Designing an antibody Fv against an RsmB/NOP-type domain-containing protein

The target is a SAM-dependent MTase RsmB/NOP-type domain-containing protein from Sulfolobaceae, possibly just one domain of it.

Target sequence: MYNHKFLRLPCSAKLVYKILEIKQSATFQEIKSETGLPDRTIREAIKKLKEEGLIKTGICLDDTRSRVYIISECLKIE

Starting Fv, with heavy chain (HC) and light chain (LC) each numbered sequentially: VH: QVQLKESGPGLVAPSQSLSITCTVSGFSLTRNFVHWVRQPPGKGLEWLGVILNDGLSLYNSALMSRLSINRDNSKSQVFLKLNSLQTDDTAIYYCARAKGLNRDYLDYWGQGTLVTVSA VL: DIQMTQSPASLSASVGETVTITCRASENVNNELAWYQHKQGKSPQLLVYNANNLYEGVPSRFSGSGSGTQFSLKINSLQPEDFGSYYCQHYKNYPFTFGGGTKLEIK

Modelled complex:
């Protein structure tokens, strides 16, 4: 069961959030590979998730130019 | 009970590598984050890096080229490695736990281990 | 990276006084800020999390306030055991940087 914050997300943001819930962290390319979404759609979803405080960012050691997105809030009601 | 304990070499020569082991109990490495923090003598706390519950490590940008953090889940151990040591790497090294997922503050700390880098 | 500027760097006060330590973030960290006490010879200890929540077991004379980029730690009626160093840390995004610290000394 997901809380109201999840239910209000746009569909693309819900999908990206679900991928991060499963993987815990992912790069942009990993999100693209898993979702099949266009780049602009993924960027908009990431922007929304950051605005809602649902993800945090870091920089991956193996590619200092790539951001890593990390789930920061569990939206399931346990 | 939640505990963390650091074990390190004490004295290390410059240009060599530092290895410190953090042994944890009372929580799972696959459900929590472990951070590393150091304090050089007479200076403040410096965040070094973290290993997340999925095993991804993130680092202080100033140290990324020399630093690695790994773990062994079956032994409940987290490892810090710092290469190409200099005398200013002398510090007390701490590991600390965060629950993660909106609880990223460091609620439990190890006792710390002093590492002296000296010729 | 988000920089944390802590002031004052050192502070002298007497037992019974009230002191305030401040911390400024270079960009918005919402309420994702913690305060730690670090006494010589001991591990750092969490005092306050999420800017204003007192950690379990911490005396009520400690309190945190602020949000965004400006934060304060207040210690009412200083006790002898309160002397030591204090650090803020943000956890908005990695890396999770500390402030430079405030050394609280007996006057």

Every complex described here is a computer model, and every binding outcome is a prediction drawn from those models, not a measurement.

The first candidate makes the replacements HC Leu58Trp and LC Tyr91Asp/Lys92Tyr, and the modelled interaction gets much weaker. In the starting design, HC Leu58 in CDR-H2 grazes target Ile59 and Ile70. In CDR-L3, LC Tyr91 hydrogen-bonds through its backbone to target Lys56, which LC Lys92 only brushes. The altered Fv cannot be placed reliably on the target, so the loss cannot be traced to any one replacement. The starting design remains the running best.

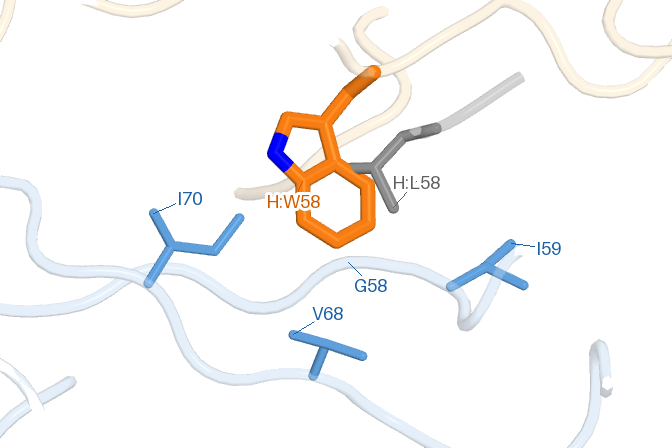
HC Leu58Trp near target Gly58, Ile59, Val68 and Ile70, with the old side chain in gray, the new one in orange and target residues in blue. Dashes in these pictures mark polar contacts in a single prediction; the discussion ignores those that don't recur across predictions.

With LC Asn93Thr alone, the modelled interaction gets weaker. Asparagine at this CDR-L3 position hydrogen-bonds to both the backbone and the side chain of target Thr57, a strand residue, whereas threonine makes only glancing contact. The shorter, branched side chain probably cannot reach the same partners, and Asn93 stays.

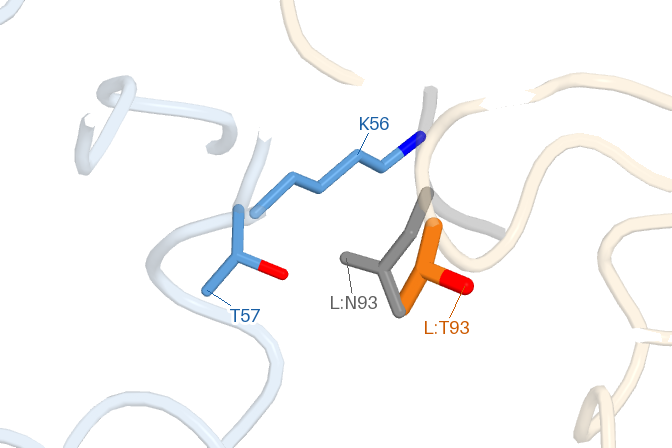
LC Asn93Thr beside target Lys56 and Thr57.

LC Asn30Gln leaves the modelled interaction about the same. The CDR-L1 asparagine has no consistent partner on the target, and the longer glutamine just reaches target Glu51. Elsewhere, HC Asn102 settles against target Glu73. These contacts seem to add little, and the replacement is not kept.

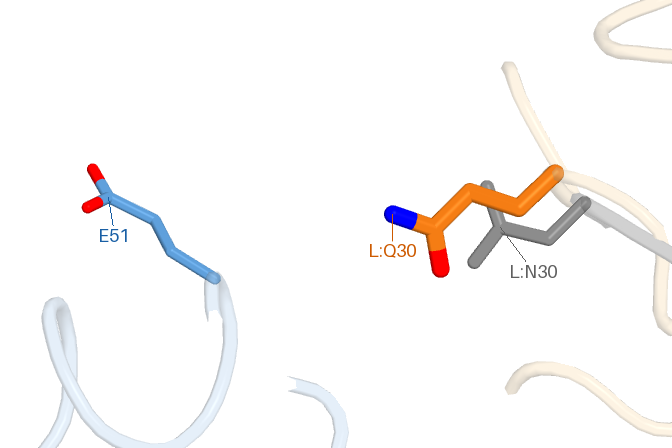
LC Asn30Gln near target Glu51.

The next candidate is HC Asn53Gly, and the modelled interaction gets stronger. This CDR-H2 position gives up its hydrogen bond to target Gln24, which glycine hardly contacts, but neighbouring HC Asp54 gains a backbone hydrogen bond to that same residue. Removing the side chain plausibly lets the main chain fit the target loop better. This becomes the running best.

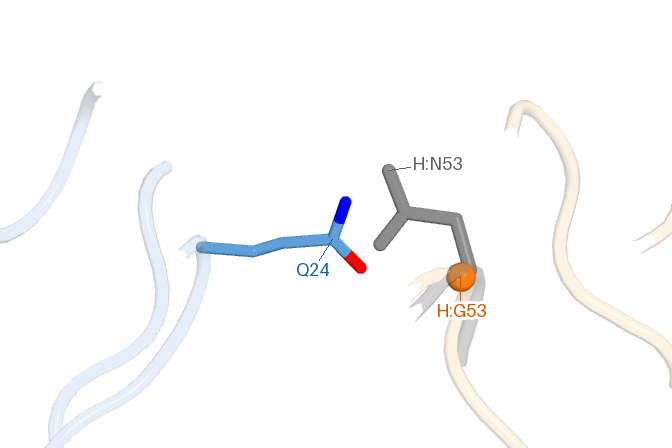
HC Asn53Gly next to target Gln24.

HC Leu52Phe/Asp104Lys makes the modelled interaction much weaker. In the running best, HC Leu52 in CDR-H2 rests against target Ile70, and HC Asp104 in CDR-H3 forms a salt bridge with target Lys56. No dependable arrangement emerges for the candidate. Setting lysine opposite lysine is a likely cause, although the bulkier phenylalanine may also interfere. Both are discarded.

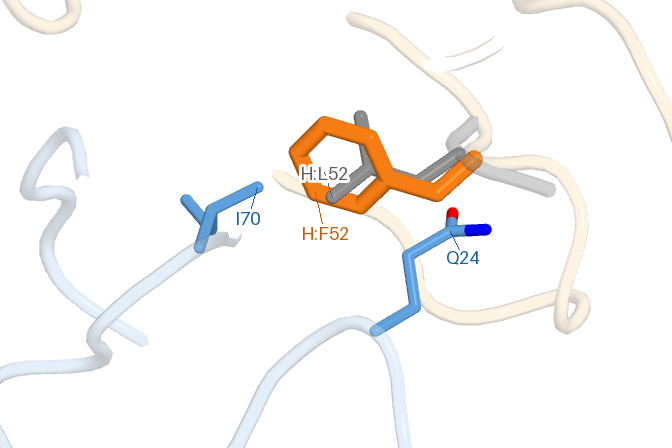
HC Leu52Phe with target Gln24 and Ile70, the variant laid onto the earlier design's pose.

When HC Asp54Asn is paired with LC Tyr91Thr, the modelled interaction gets stronger. HC Asn54 preserves the aspartate's contacts with target Gln24 and Ser25 and adds a hydrogen bond to the backbone of target Lys23. An amide can donate to a backbone carbonyl, which a carboxylate cannot. LC Thr91 retains the backbone bond to target Lys56.

Elsewhere, the HC Thr30 backbone bonds to target Gln24, and HC Phe33 and Leu58 close onto target Ile70. HC Leu101 leaves target Ile71, and HC Asn102 loses its backbone bond to target Ser72. Neither replacement can take sole credit, and both enter the running best.

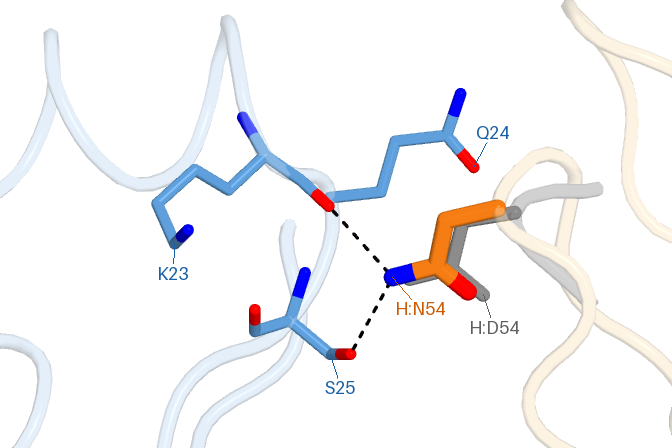
HC Asp54Asn with target Lys23, Gln24 and Ser25.

Combining HC Lys99Val/Leu101Trp with LC Asn30Gln gives a stronger modelled interaction. In CDR-H3, position 99 has no lasting target contact as either residue, and position 101 keeps its main-chain hydrogen bond to the backbone of target Cys74. LC position 30 goes from brushing target Lys50 to hydrogen-bonding with the backbone of target Glu51, and HC Arg103 comes to lie against target Ser72. The HC replacements might help by shaping the loop, but the contacts do not establish this. All three are carried into the new running best.

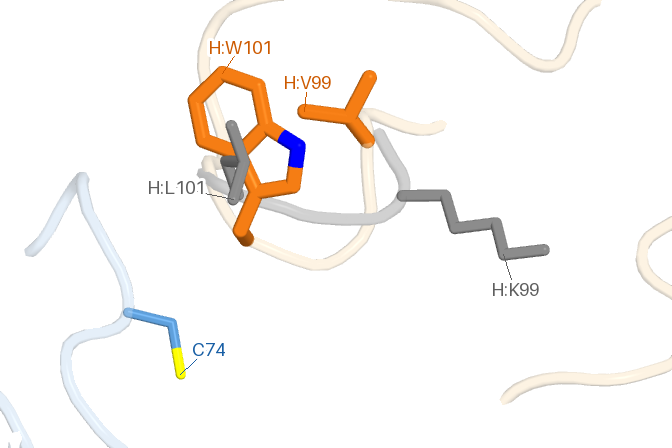
HC Lys99Val/Leu101Trp with target Cys74.

With HC Gly53Leu/Leu56Val, the modelled interaction gets weaker. By now the HC Gly53 backbone itself hydrogen-bonds to target Gln24, and leucine exchanges that bond for side-chain packing. The backbone bonds from HC Thr30 and Asn54 to target Gln24 also disappear, as does the contact between HC Phe33 and target Ile71. HC Val56 still skims target Ser25 and Cys60 but no longer reaches Val68. New hydrogen bonds from HC Arg103 and LC Asn93 do not appear to compensate, and the running best stands.

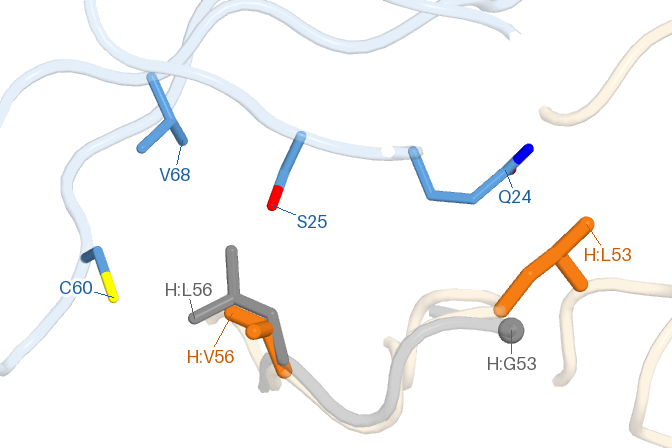
HC Gly53Leu/Leu56Val among target Gln24, Ser25, Cys60 and Val68.

HC Gly53Asn together with LC Asn93Ser makes the modelled interaction much weaker. The restored HC asparagine touches and hydrogen-bonds to target Gln24, as HC Arg103 now also bonds to it, but the backbone bonds from HC positions 30, 53 and 54 are gone. LC Ser93 only grazes target Thr57, where asparagine sat snugly. Earlier single replacements suggest that both changes may contribute, and neither is kept.

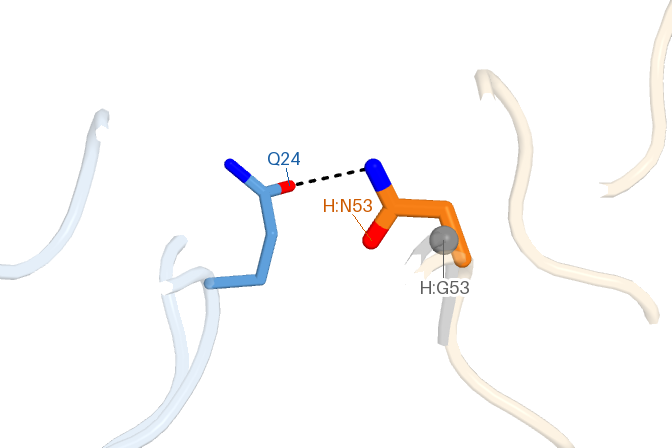
HC Gly53Asn next to target Gln24.

The candidate HC Phe33Asp/Gly53Asp/Asn102Asp has a much weaker modelled interaction and is set aside. Beforehand, HC Phe33 in CDR-H1 covers target Ile70 and Ile71, HC Gly53 bonds to target Gln24, and HC Asn102 lightly touches target Ser72 and Glu73. The candidate's placement is too uncertain to read new contacts. Carboxylates would be expected to suit neither the isoleucines nor the nearby glutamate.

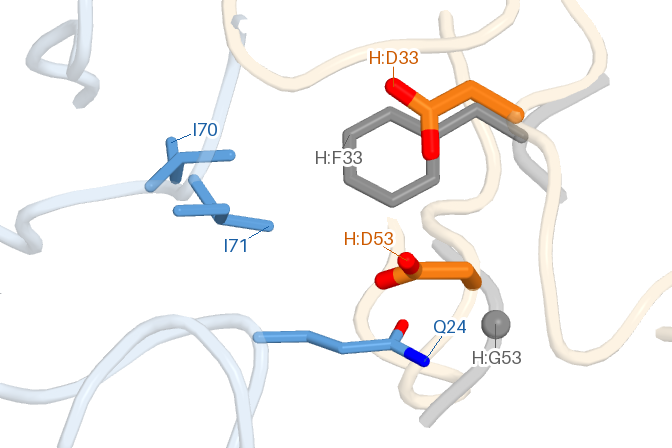
HC Phe33Asp/Gly53Asp with target Gln24, Ile70 and Ile71, the variant laid onto the earlier design's pose.

For HC Gly53Pro/Leu58Asp/Arg103Ser, the modelled interaction gets much weaker. Proline, which has no backbone NH, leans on target Gln24 without glycine's hydrogen bond, and HC Thr30 loses its bond there too. HC Asp58 abandons target Ile70 for Gly58 and the backbone of Ile59. HC Ser103 adds hydrogen bonds to target Ser72 but gives up arginine's contact with target Ile71, as does HC Phe33. The new polar contacts seem a poor trade for the lost packing and backbone bonds, so the running best is unchanged.

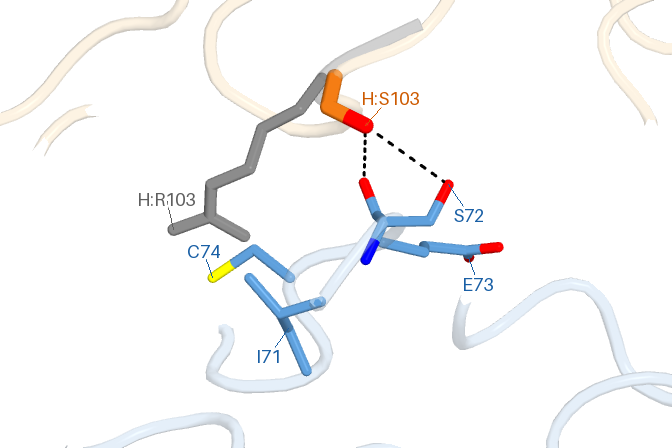
HC Arg103Ser with target Ile71, Ser72, Glu73 and Cys74.

HC Leu56Phe/Arg103Asp weakens the modelled interaction. HC Phe56 sits more fully against target Cys60 and Val68 than leucine did. HC Asp103 keeps the main-chain bond to target Ser72 but loses arginine's packing against Ile71 and Ser72, and HC Phe33 also leaves target Ile71. That loss, perhaps with a negative charge near target Glu73, may outweigh any benefit from phenylalanine. The pair is dropped.

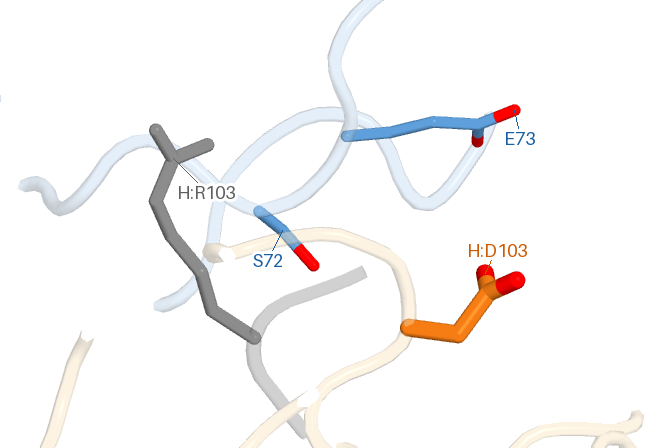
HC Arg103Asp with target Ser72 and Glu73, the old binder laid onto the new pose.

Putting HC Gly53Leu/Arg103His together with LC Tyr94Trp leaves the modelled interaction much weaker. LC Tyr94 in CDR-L3 normally lies against target Lys56 and Ile70 while pairing its backbone with that of target Thr57. The HC replacements alter the contacts sites at target Gln24 and Ser72 as well. With no trustworthy complex to inspect, crowding by tryptophan is only one possible explanation, and nothing is carried forward.

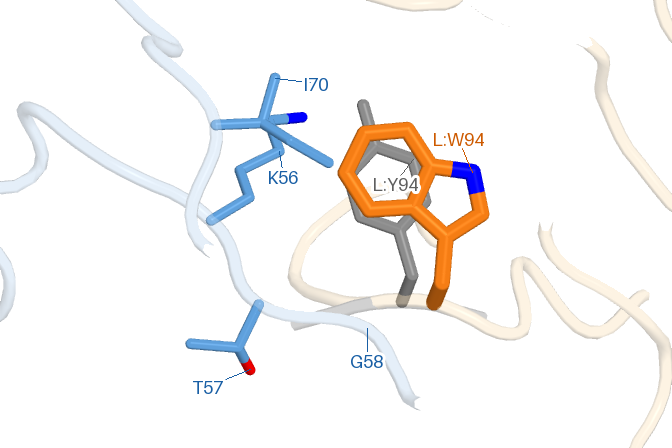
LC Tyr94Trp with target Lys56, Thr57, Gly58 and Ile70.

On its own, HC Gly53Asp makes the modelled interaction weaker. Aspartate rests on target Gln24 and HC Arg103 gains a hydrogen bond to it, but the backbone bonds from HC positions 30, 53 and 54 vanish, and HC Phe33 leaves target Ile71. Leucine and asparagine produced the same pattern, which suggests that the trouble is having a side chain here at all. Glycine stays.

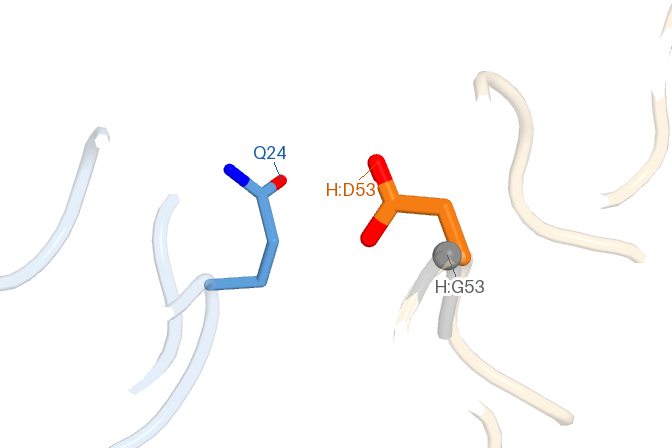
HC Gly53Asp next to target Gln24.

With HC Arg103Leu and LC Tyr94Lys, the modelled interaction gets much weaker, and the running best holds. The original side chains contact target Ile71 and Ser72, and target Lys56 and Ile70, respectively. The candidate finds no well-defined position on the target. Lysine would remove an aromatic surface and put positive charge near target Lys56, but its effect cannot be separated from the leucine's.

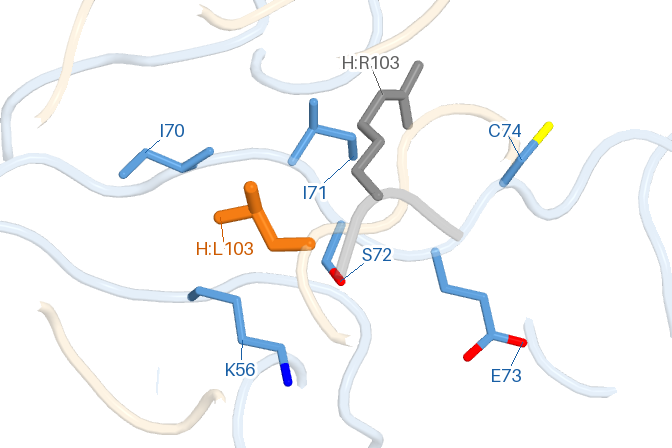
HC Arg103Leu with target Lys56 and Ile70 through Cys74, the variant laid onto the earlier design's pose.

HC Arg31Leu/Asp104Gly also yields a much weaker modelled interaction. Position 31 in CDR-H1 loses only a faint contact with target Gln24, while position 104 loses its salt bridge to target Lys56 and its hydrogen bond to target Ser72. HC Arg103 finds a salt bridge with target Glu73, but HC Phe33, Leu58 and Trp101 all lose contacts. Removing the aspartate is the likelier cause, though it is not tested alone. Both replacements are rejected.

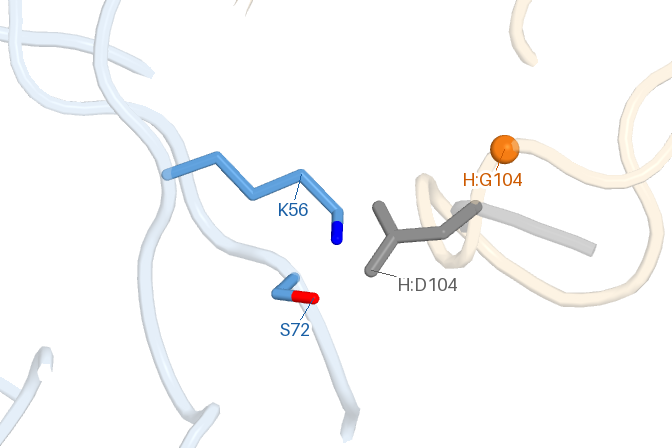
HC Asp104Gly with target Lys56 and Ser72.

Under HC Phe33Gly/Asn54Arg/Arg103Lys, the modelled interaction gets much weaker. HC Gly33 no longer covers target Ile70 and Ile71, and HC Lys103 loses steady hold of the target. HC Arg54 still touches target Gln24 and reaches Ile71 and its backbone, but gives up asparagine's hydrogen bonds to the Lys23 to Ser25 stretch. The whole Fv shifts, with HC Leu56 taking over from Leu52 on target Ile70, so individual effects are hard to assign. The running best is retained.

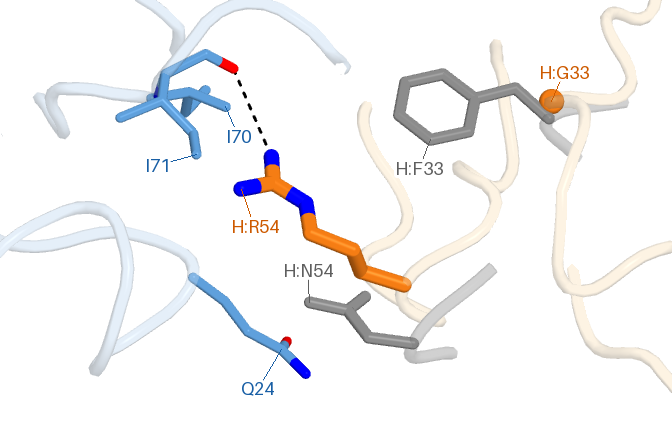
HC Phe33Gly/Asn54Arg with target Gln24, Ile70 and Ile71, the old binder laid onto the new pose.

LC Gln30Leu leaves the modelled interaction essentially unchanged. Leucine loses the hydrogen bond to the backbone of target Glu51 and merely brushes Lys50 and Glu51, while LC Asn93 switches from packing to hydrogen bonding with target Thr57. As with the earlier single replacement here, position 30 seems to matter little. Glutamine is kept.

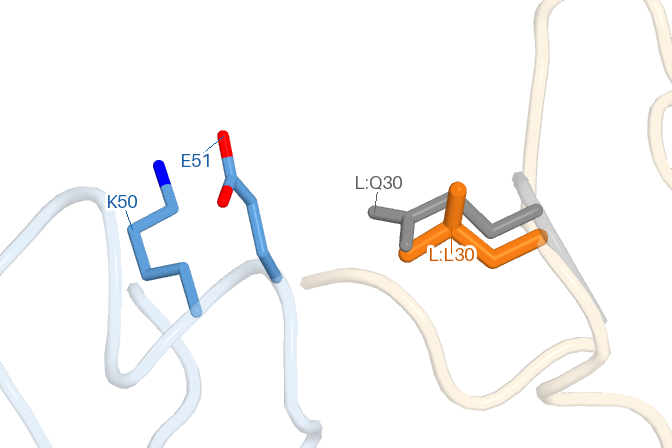
LC Gln30Leu near target Lys50 and Glu51.

The best design overall carries HC Asn53Gly/Asp54Asn/Lys99Val/Leu101Trp and LC Asn30Gln/Tyr91Thr. Its modelled interaction is much stronger than that of the starting design, and its interface is predicted with confidence.

Final sequence: VH: QVQLKESGPGLVAPSQSLSITCTVSGFSLTRNFVHWVRQPPGKGLEWLGVILGNGLSLYNSALMSRLSINRDNSKSQVFLKLNSLQTDDTAIYYCARAVGWNRDYLDYWGQGTLVTVSA VL: DIQMTQSPASLSASVGETVTITCRASENVQNELAWYQHKQGKSPQLLVYNANNLYEGVPSRFSGSGSGTQFSLKINSLQPEDFGSYYCQHTKNYPFTFGGGTKLEIK

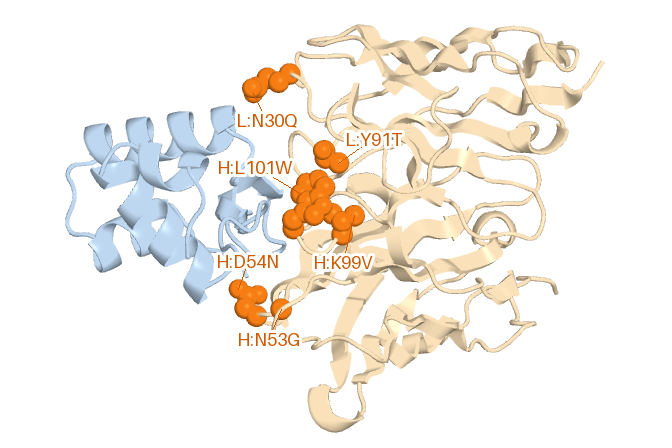
The final complex, with the target in pale blue, the binder in pale orange and side chains that differ from the start as orange spheres.

Against this target, the predictions favor a close main-chain fit around target Gln24. That means glycine at HC 53, with asparagine at HC 54 bonding along target Lys23 to Ser25. They favor nonpolar cover for target Ile70 and Ile71 from HC Phe33, Leu52 and Leu58, LC Tyr94 and the long side chain of HC Arg103, while HC Tyr59 and Met64 lie against target Leu61. Target Lys56 is met by acidic residues at HC 104 and LC 32, and target Thr57 by asparagine at LC 93. Backbone bonds from HC 101 and 103 and LC 91 and 94 complete the interface, and LC 30 tolerates both polar and nonpolar residues.

The clearest things to avoid, on the evidence of single replacements, are a side chain at HC 53 and threonine at LC 93. Less certainly, because these changes came in combinations, the predictions disfavor removing or reversing the charge at HC 104, replacing HC Arg103 or LC Tyr94, and trading the nonpolar residues over the target's isoleucines for charged or very small ones.